Target, a DUF493 domain-containing protein from Bacteroidota: METDTTEERLTRLLENQQWPLRYMFKFIVPNRDGNVDKVNQLMPSNGKLSYKHTPNLQYVSITCVAQMHSAEEIVGITSRVVAIPGAMAL

Starting binder, a nanobody (VHH): QVQLVESGGGLVQAGGSLRLSCAASGRTSSLNIMGWFRQAPGKEREFVAAIVLSIGLTYYADSVKGRFTISRDNAKNTVYLQMNSLKPEDTAVYYCAAGRRLLSILTAVGYDYWGQGTQVTVSS

Modelled complex:
Amino acid sequence: METDTTEERLTRLLENQQWPLRYMFKFIVPNRDGNVDKVNQLMPSNGKLSYKHTPNLQYVSITCVAQMHSAEEIVGITSRVVAIPGAMAL
Amino acid sequence: QVQLVESGGGLVQAGGSLRLSCAASGRTSSLNIMGWFRQAPGKEREFVAAIVLSIGLTYYADSVKGRFTISRDNAKNTVYLQMNSLKPEDTAVYYCAAGRRLLSILTAVGYDYWGQGTQVTVSS
């Protein structure tokens, strides 16, 4: 449906899982303006974080593995991260 | 609001090459990403390649890395998938997809607009 948002589609994809589950967040952000710290502040407190720079150091790939309790938690975190200018969610 | 039209599919022998094209029309200024997915009979639609339109950053599925190249023309409304060293396992319907958000860019859920698909058949 043309009116569906990506967030709505992602929520529907995740709703039918058994909860809680281990979820892997993957983001790419521009390596500037404290963006890595901004992403870290949005991650679940019990998440296990890892980082990888692109070869030209312009971007940072951030991976966070955490136990999550609902589709809405996952989509909420993802939506807030992608609101950072230049951020991408994989 | 956006229409995607694929072309370039066909029958090719293993080891051969094909070039797929996807022309976007309509309100294309809202698009941030374009990509290719494929679906073989009895399988789920799978990610193949994507390009972030503003910066040209590309992503590939591991199964096609080194053999396929996604690119765009200077007019920025057409993307291409150059497929080299084709294998029978590459046989599928290939779909062009486009998205307004850079969210879930390696999965179908991240894409708002879809083409009708073009058949690629690789014979052994």
């Amino acid at each position: 449906m043309e009116t569906d948002t990506t967030e709505e589609r992602l929520t529907r994809l995740l709703e039918n899982q058994q909860w809680p589950l281990r979820y892997m967040f993957k983001f790419i952000v521009p390596n500037r303006d404290g963006n890595v710290d901004k992403v870290n502040q949005l991650m679940p407190s019990n998440g296990k974080l890892s980082y990888k720079h692109t070869p030209n150091l312009q971007y940072v790939s951030i991976t966070c593995v955490a136990q999550m309790h609902s589709a809405e938690e996952i989509v909420g975190i993802t939506s807030r991260v992608v609101a950072i200018p230049g951020a991408m969610a994989l | 609001q956006v229409q995607l039209v694929e072309s370039g599919g066909g029958l090719v022998q293993a080891g051969g090459s094909l070039r797929l094209s996807c022309a976007a029309s309509g309100r294309t200024s809202s698009l941030n990403i374009m990509g290719w997915f494929r679906q073989a009979p009895g399988k789920e639609r799978e990610f193949v390649a994507a390009i972030v339109l503003s910066i040209g950053l590309t992503y590939y599925a591991d199964s096609v890395k080194g053999r396929f190249t996604i690119s765009r023309d200077n007019a920025k409304n057409t993307v291409y998938l150059q497929m080299n060293s084709l294998k029978p396992e590459d046989t599928a319907v290939y779909y062009c997809a486009a998205g307004r958000r850079l969210l879930s860019i390696l999965t179908a859920v991240g894409y708002d607009y879809w083409g009708q698909g073009t058949q690629v058949t690789v014979s052994s």

The site combined a helical surface (target T6, E7, R9, L10, T78 and V82), the C-terminal loop (target M88, A89 and L90) and target strand residues I28 and Y59. In the starting design, CDR3 paired its backbone with target A89, laid aliphatic side chains against the loop and helices, and formed salt bridges to target E7 and R9. CDR2 reached the strands.

Numbering is sequential along each chain rather than by an antibody scheme, and residues belong to the binder unless marked as the target's. Every structure and every effect on binding was computed, and none was measured. Each candidate was made from, and compared with, the best design up to that point, called the parent.

## Candidate 1: L106D

L106D, in CDR3, scored far below the parent. The leucine had rested against target L90, whereas the aspartate variant could not be placed on the target with confidence. A short, charged side chain probably made a poor neighbor for that nonpolar residue. The starting design remained the parent.

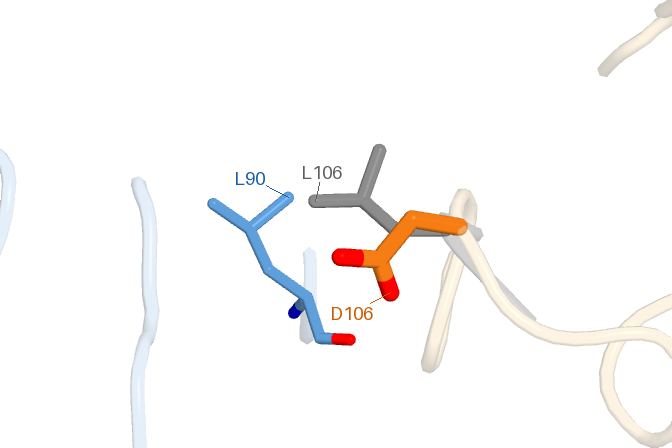
L106D laid onto the parent's pose beside target L90, with the old side chain in gray, the new one in orange and the target in blue. The close-ups each come from a single predicted structure, whose polar contacts are dashed; the discussion ignores those that don't recur across predictions.

## Candidate 2: V109E

V109E was computed to be strongly unfavorable. This CDR3 valine had nestled against target R9 and L10 while its backbone hydrogen-bonded to that arginine. Glutamate might in principle have paired with the arginine, but no reliable pose emerged, suggesting that the position needed nonpolar packing more than a complementary charge. Valine was kept.

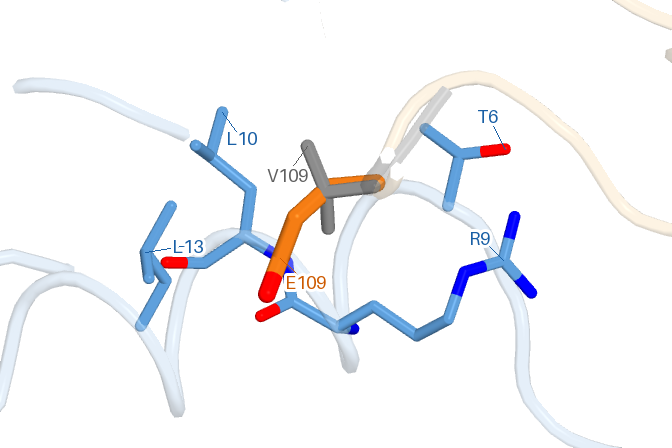
V109E overlaid on the parent's pose, with target T6, R9, L10 and L13.

## Candidate 3: L102W

With L102W, the design scored well below the parent. L102, in CDR3, had lain against target M88 and made a backbone hydrogen bond with target A89. The tryptophan variant had no dependable pose, perhaps because so large a ring was hard to accommodate where the backbones met. It was dropped.

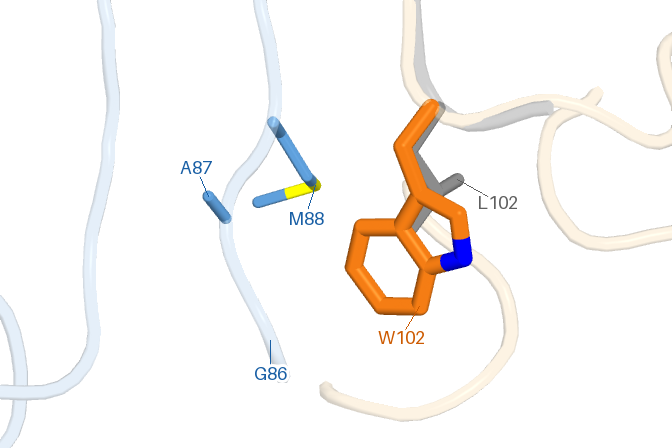
L102W near target G86, A87 and M88.

## Candidate 4: Y59M+L103Y+D112E

Y59M+L103Y+D112E scored far above the parent. In CDR3, Y103 kept the leucine's contacts with target T6, E7, T78 and V82, added packing against target S79, and hydrogen-bonded to that serine and to the backbone of target V75. Tyrosine plausibly suited this partly polar surface by offering a ring for packing with a hydroxyl at its tip.

E112 preserved the salt bridge to target R9, and V109 gained contact with target L13. In CDR2, binder Y59 had leaned on target I28 and L90, while M59 only grazed the latter. The contacts pointed toward Y103, but the gain could not be assigned to any one substitution. All three were carried forward in the new parent.

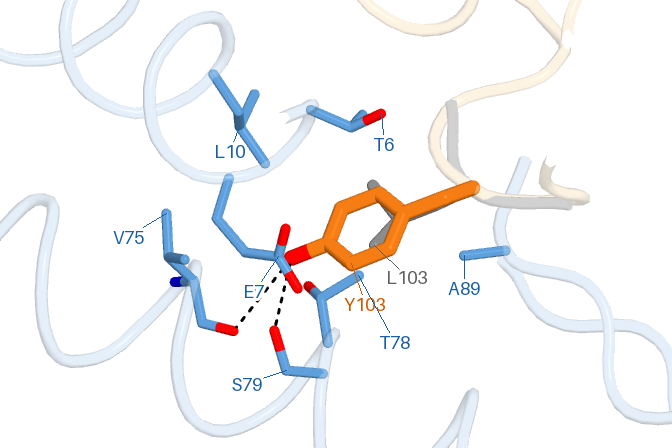
L103Y among target T6, E7, L10, V75, T78, S79 and A89.

## Candidate 5: L102F

L102F was computed to be highly unfavorable and was set aside. Phenylalanine retained both the packing against target M88 and the backbone bond to target A89, and V52 also came to rest on that methionine. These contacts did not explain the loss, although together with L102W the result suggested that aromatic bulk fitted poorly here.

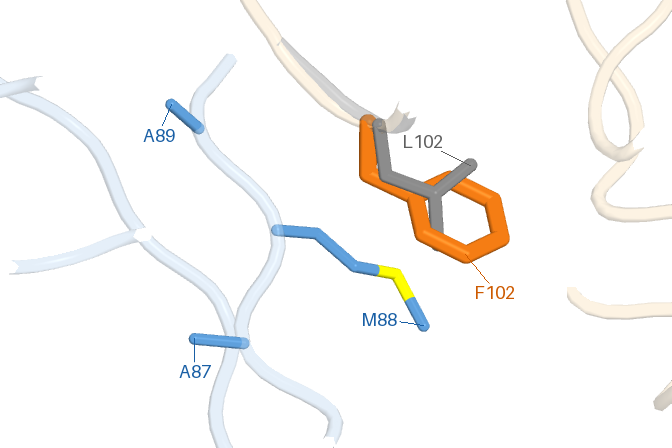
L102F beside target A87, M88 and A89.

## Candidate 6: Y103R+L106W+Y113V

The CDR3 combination Y103R+L106W+Y113V scored far below the parent, and the binder adopted a different pose. R103 held no steady contact in place of the tyrosine's network, and W106 left target L90 to brush target L14 and E72. Position 113 had no stable partner before or after. Changing two packing residues at once may have unseated the loop. Nothing was carried forward.

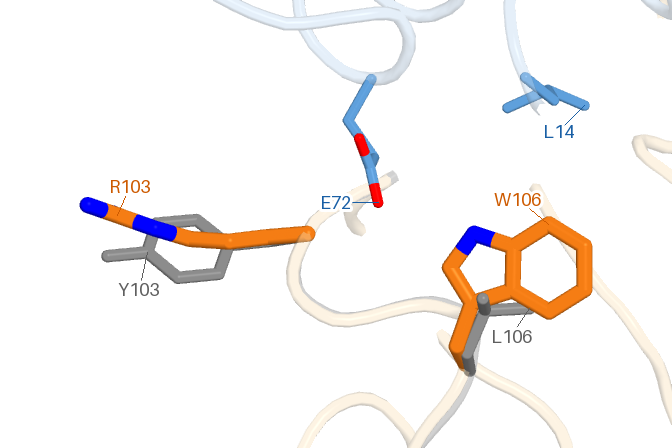
Y103R+L106W with target L14 and E72, the parent laid onto the new pose.

## Candidate 7: L57I+R101A+Y103L

L57I+R101A+Y103L was computed to be very unfavorable, leaving the parent unchanged. A101 lost the arginine's salt bridge to target E7 and merely skimmed target T6. L103 packed against only target T6 and T78, without the tyrosine's hydrogen bonds. In CDR2, residue 57 shifted from target M88 to target Y59, while V52 picked up the methionine. The lost polar contacts were a likely cost, though their shares could not be separated.

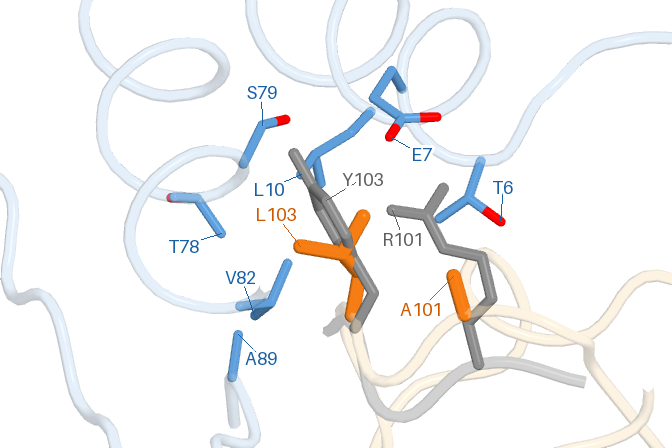
Y103L+R101A with target T6, E7, T78, S79 and V82.

## Candidate 8: R101A+L102Y+S104M

R101A+L102Y+S104M scored below the parent by a wide margin and was discarded. In the parent, R101 had paired with target E7, L102 had covered target M88, and the backbones of L102 and S104 had bonded to target A89. The variant gave no trustworthy pose. Removing a charge while crowding the backbone pairing could have accounted for this.

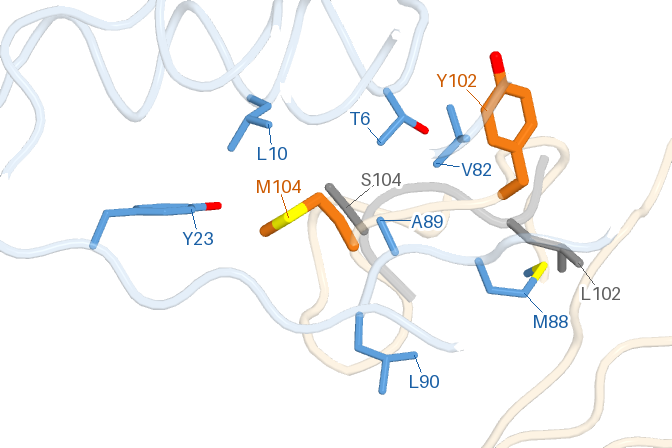
L102Y+S104M with target residues including L10, V82, M88, A89 and L90.

## Candidate 9: N32K

N32K, in CDR1, was computed to be favorable. Neither asparagine nor lysine made steady contact with the target, but E112 gained a hydrogen bond to target T6. The benefit may therefore have been indirect, and the contacts did not show how it arose. K32 was carried forward in the new parent.

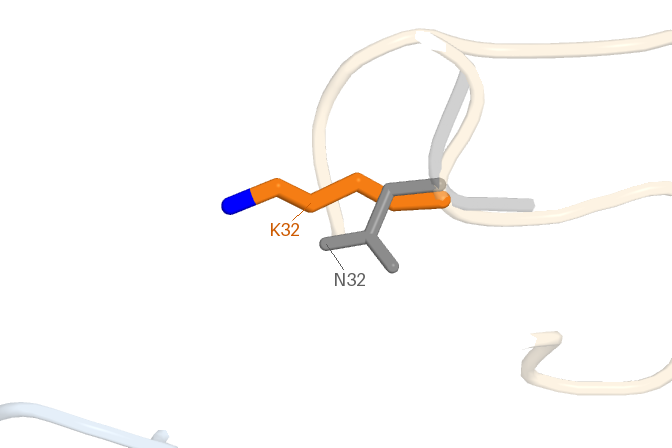
N32K, with no target residue close enough to be drawn.

## Candidate 10: L57K+L102R+S104D

L57K+L102R+S104D scored far below the parent and was not kept. K57 added target Y59 to its contact with target M88. R102 preserved the leucine's contacts and reached the backbones of target V82 and A87, while D104 still bonded to target A89. Elsewhere, V52 met target M88, M59 met target L90, and R100 hydrogen-bonded to the backbone of target D4.

Against these gains, E112 lost its salt bridge to target R9, V109 its packing against target L13, and L106 its backbone bond to target L90. The new contacts apparently did not repay these losses or the likely cost of stripping water from the added charges.

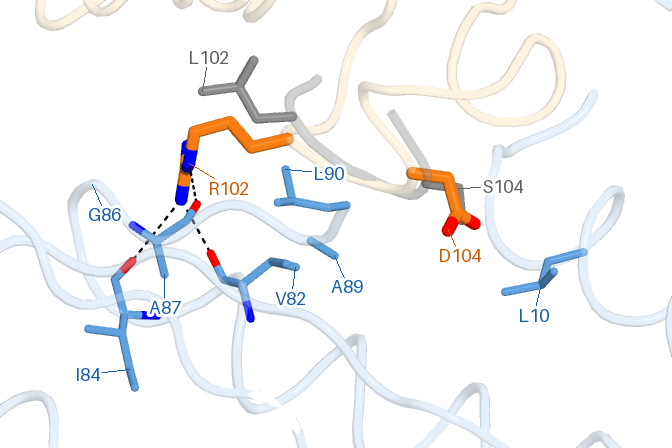
L102R+S104D with target L10, V82, A87, A89 and L90.

## Candidate 11: R101A+Y103L+L106D

R101A+Y103L+L106D was computed to be severely unfavorable. It removed the charge that had paired with target E7, the hydroxyl near target V75 and S79, and the leucine against target L90. No convincing complex was predicted, as with L106D alone, so little could be learned about the other two substitutions. The parent stood.

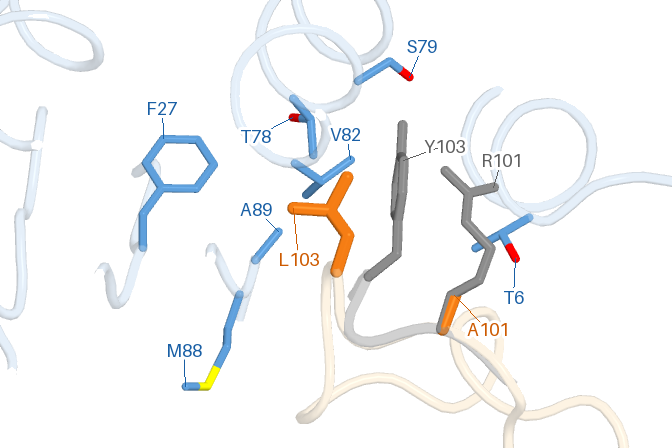
Y103L+R101A laid onto the parent's pose, near target T6, T78, S79 and V82.

## Candidate 12: S104L+L106T+E112D

S104L+L106T+E112D scored below the parent, though less steeply than the earlier losses. L104 kept its backbone bond to target A89 and added packing against target L10. T106, however, lost the backbone bond to target L90 and made only glancing contact with it. D112 held the salt bridge to target R9 but not the hydrogen bond to target T6. The reduced reach of these shorter side chains may have outweighed the new packing, and the set was dropped.

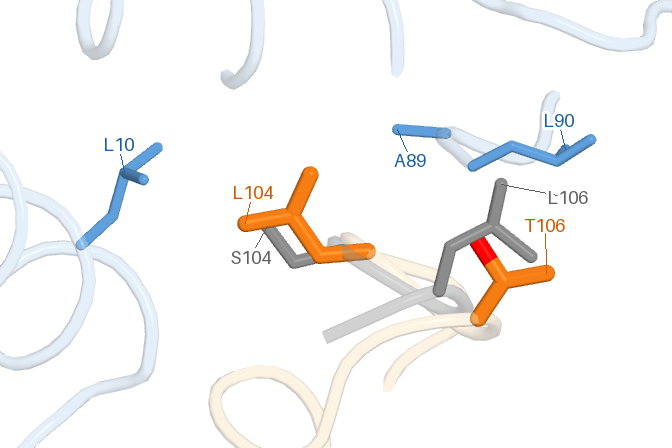
S104L+L106T beside target L10, A89 and L90.

## Candidate 13: Y103D+I105G+V109Q

With Y103D+I105G+V109Q, the design scored far below the parent and was rejected. Y103 and V109 had packed against the target's helices, and I105 had lain on target L90 with backbone bonds to target A89 and L90. The variant's placement was uncertain. It probably gave up too much nonpolar surface, and glycine may also have loosened CDR3.

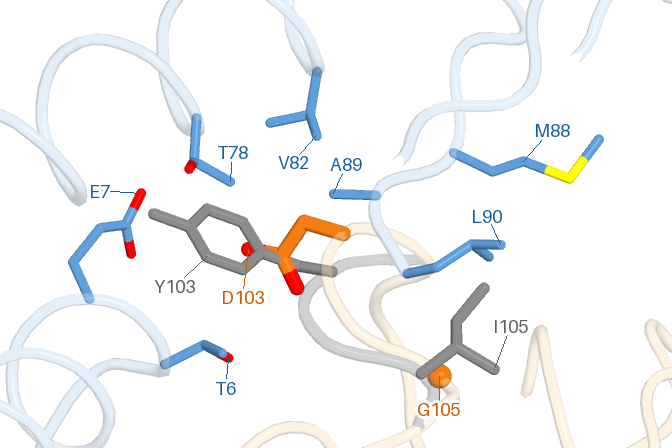
Y103D+I105G overlaid on the parent's pose, with target T6, E7, T78, V82, A89 and L90.

## Candidate 14: I105L

I105L scored about level with the parent. Leucine kept the packing against target L90 and the backbone bond to target A89, although the backbone bond to target L90 was absent. An aliphatic side chain of the same size thus seemed acceptable despite its different branching. With no clear gain, isoleucine stayed.

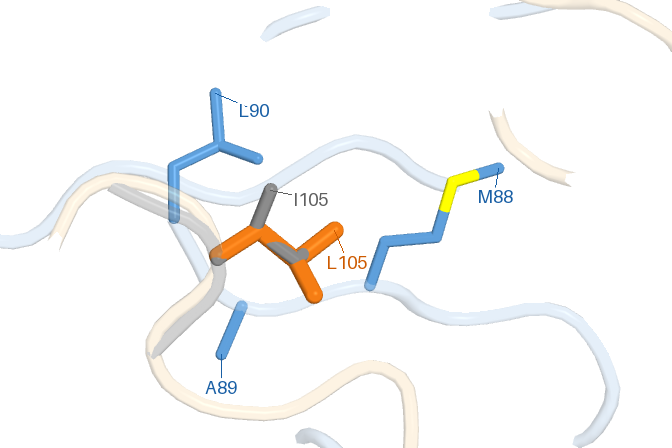
I105L next to target M88, A89 and L90.

## Candidate 15: Y103R+I105V+L106F

Y103R+I105V+L106F was computed to be strongly unfavorable and went no further. Arginine put a charge where tyrosine had packed between the target's helices, while I105 and L106, both against target L90, became smaller and larger respectively. Any of these could have disturbed the fit, and without a reliable pose the cause remained open.

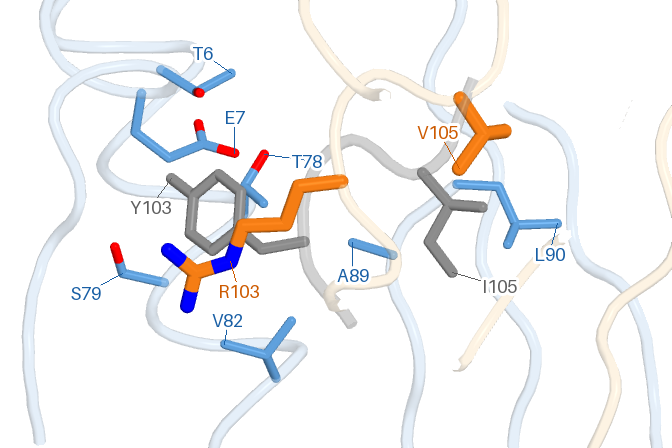
Y103R+I105V with target T6, E7, T78, S79, V82, A89 and L90.

## Candidate 16: I55Q+Y103R+S104L

I55Q+Y103R+S104L scored well below the parent, which was retained. I55, in CDR2, had rested on target Y59, Y103 had spanned the helices, and S104 had bonded to target A89. No pose could be assigned confidently. Every candidate containing Y103R had lost heavily, hinting that arginine was a poor stand-in for tyrosine, although it was never tested alone.

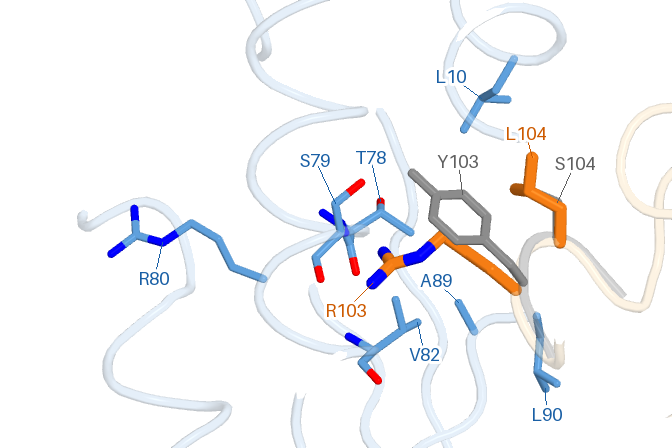
Y103R+S104L laid onto the parent's pose, with target L10, T78, S79, V82 and A89.

## Candidate 17: I105F

The single substitution I105F was computed to be highly unfavorable. The ring spread across target M88, A89 and L90, yet the backbone bonds from residues 105 and 106 to target L90 disappeared. V109 also lost target L13, and E112 lost target T6. Unlike leucine, phenylalanine appeared bulky enough to disturb the rest of CDR3, so its wider local packing brought no benefit. I105 was kept.

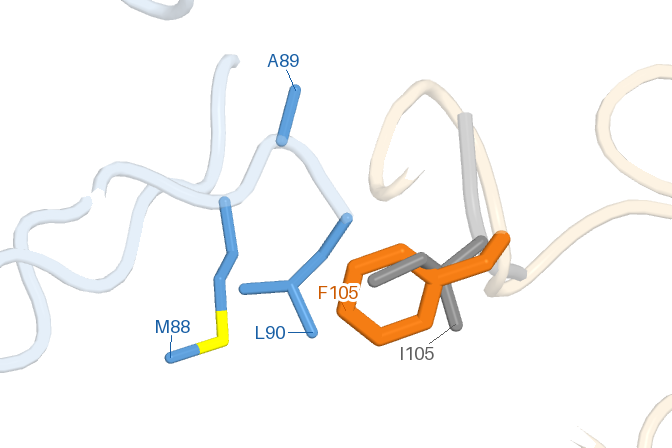
I105F against target M88, A89 and L90.

## Candidate 18: V52L+L57R+L106F

V52L+L57R+L106F scored far below the parent and was not adopted. In the parent, L57 had packed against target M88, V52 had lightly touched it, and L106 had engaged target L90. The variant lacked a credible pose. Added bulk and charge around the target's nonpolar C-terminal side chains offered a possible explanation.

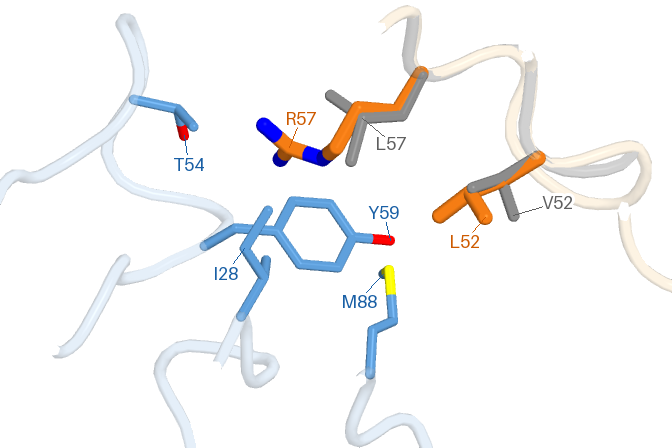
L57R+V52L overlaid on the parent's pose, with target I28, T54, Y59 and M88.

## Candidate 19: V109D

V109D was computed to be very unfavorable, and valine remained. It had sat against target R9, L10 and L13, whereas the aspartate variant could not be positioned reliably. Both acidic residues had now failed here as single substitutions, suggesting that the target's leucines mattered more to this side chain than the nearby positive charge.

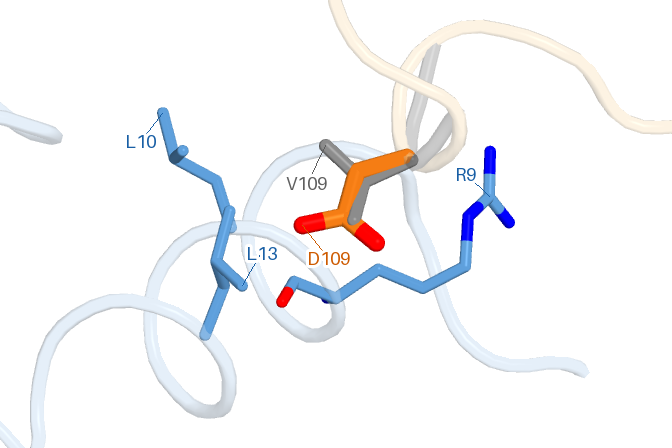
V109D laid onto the parent's pose beside target R9, L10 and L13.

## The final design

The best design was candidate 9, which carried N32K+Y59M+L103Y+D112E. It scored far above the starting nanobody, and its interface was predicted with confidence.

Final sequence: QVQLVESGGGLVQAGGSLRLSCAASGRTSSLKIMGWFRQAPGKEREFVAAIVLSIGLTMYADSVKGRFTISRDNAKNTVYLQMNSLKPEDTAVYYCAAGRRLYSILTAVGYEYWGQGTQVTVSS

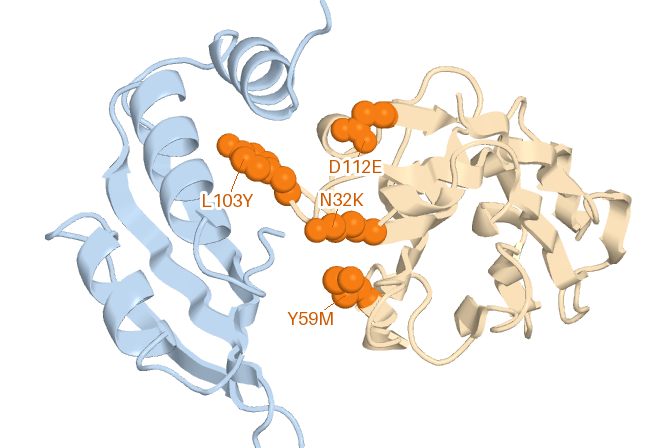
The whole final complex, with the target in pale blue, the binder in pale orange and the side chains of N32K+Y59M+L103Y+D112E as orange spheres.

## What the predictions favored

The predictions favored a CDR3 whose backbone, at positions 102 and 104 to 106, paired with target A89 and L90. Medium-sized aliphatic side chains supported this pairing: leucine at 102 against target M88, and isoleucine or leucine at 105 with leucine at 106 against target L90. Serine remained at 104, where alternatives appeared only in combinations. In CDR2, I55 and L57 supplied nonpolar contacts to target Y59 and M88.

On the helical surface, the preferred design placed valine at 109 against target R9, L10 and L13, and tyrosine at 103, where it could both pack and hydrogen-bond to target V75 and S79. A basic residue at 101 and an acidic one at 112 complemented target E7 and R9. Y103 and E112 were favored as part of a set with M59, while K32 helped without a steady contact of its own.

The clearest things to avoid, each shown by single substitutions, were acidic residues at 106 or 109 and aromatic rings at 102 or 105. Every combination that replaced Y103 was also disfavored. Extra local contacts did not improve predicted binding when they came at the expense of the backbone pairing and the contacts along the target's N-terminal helix.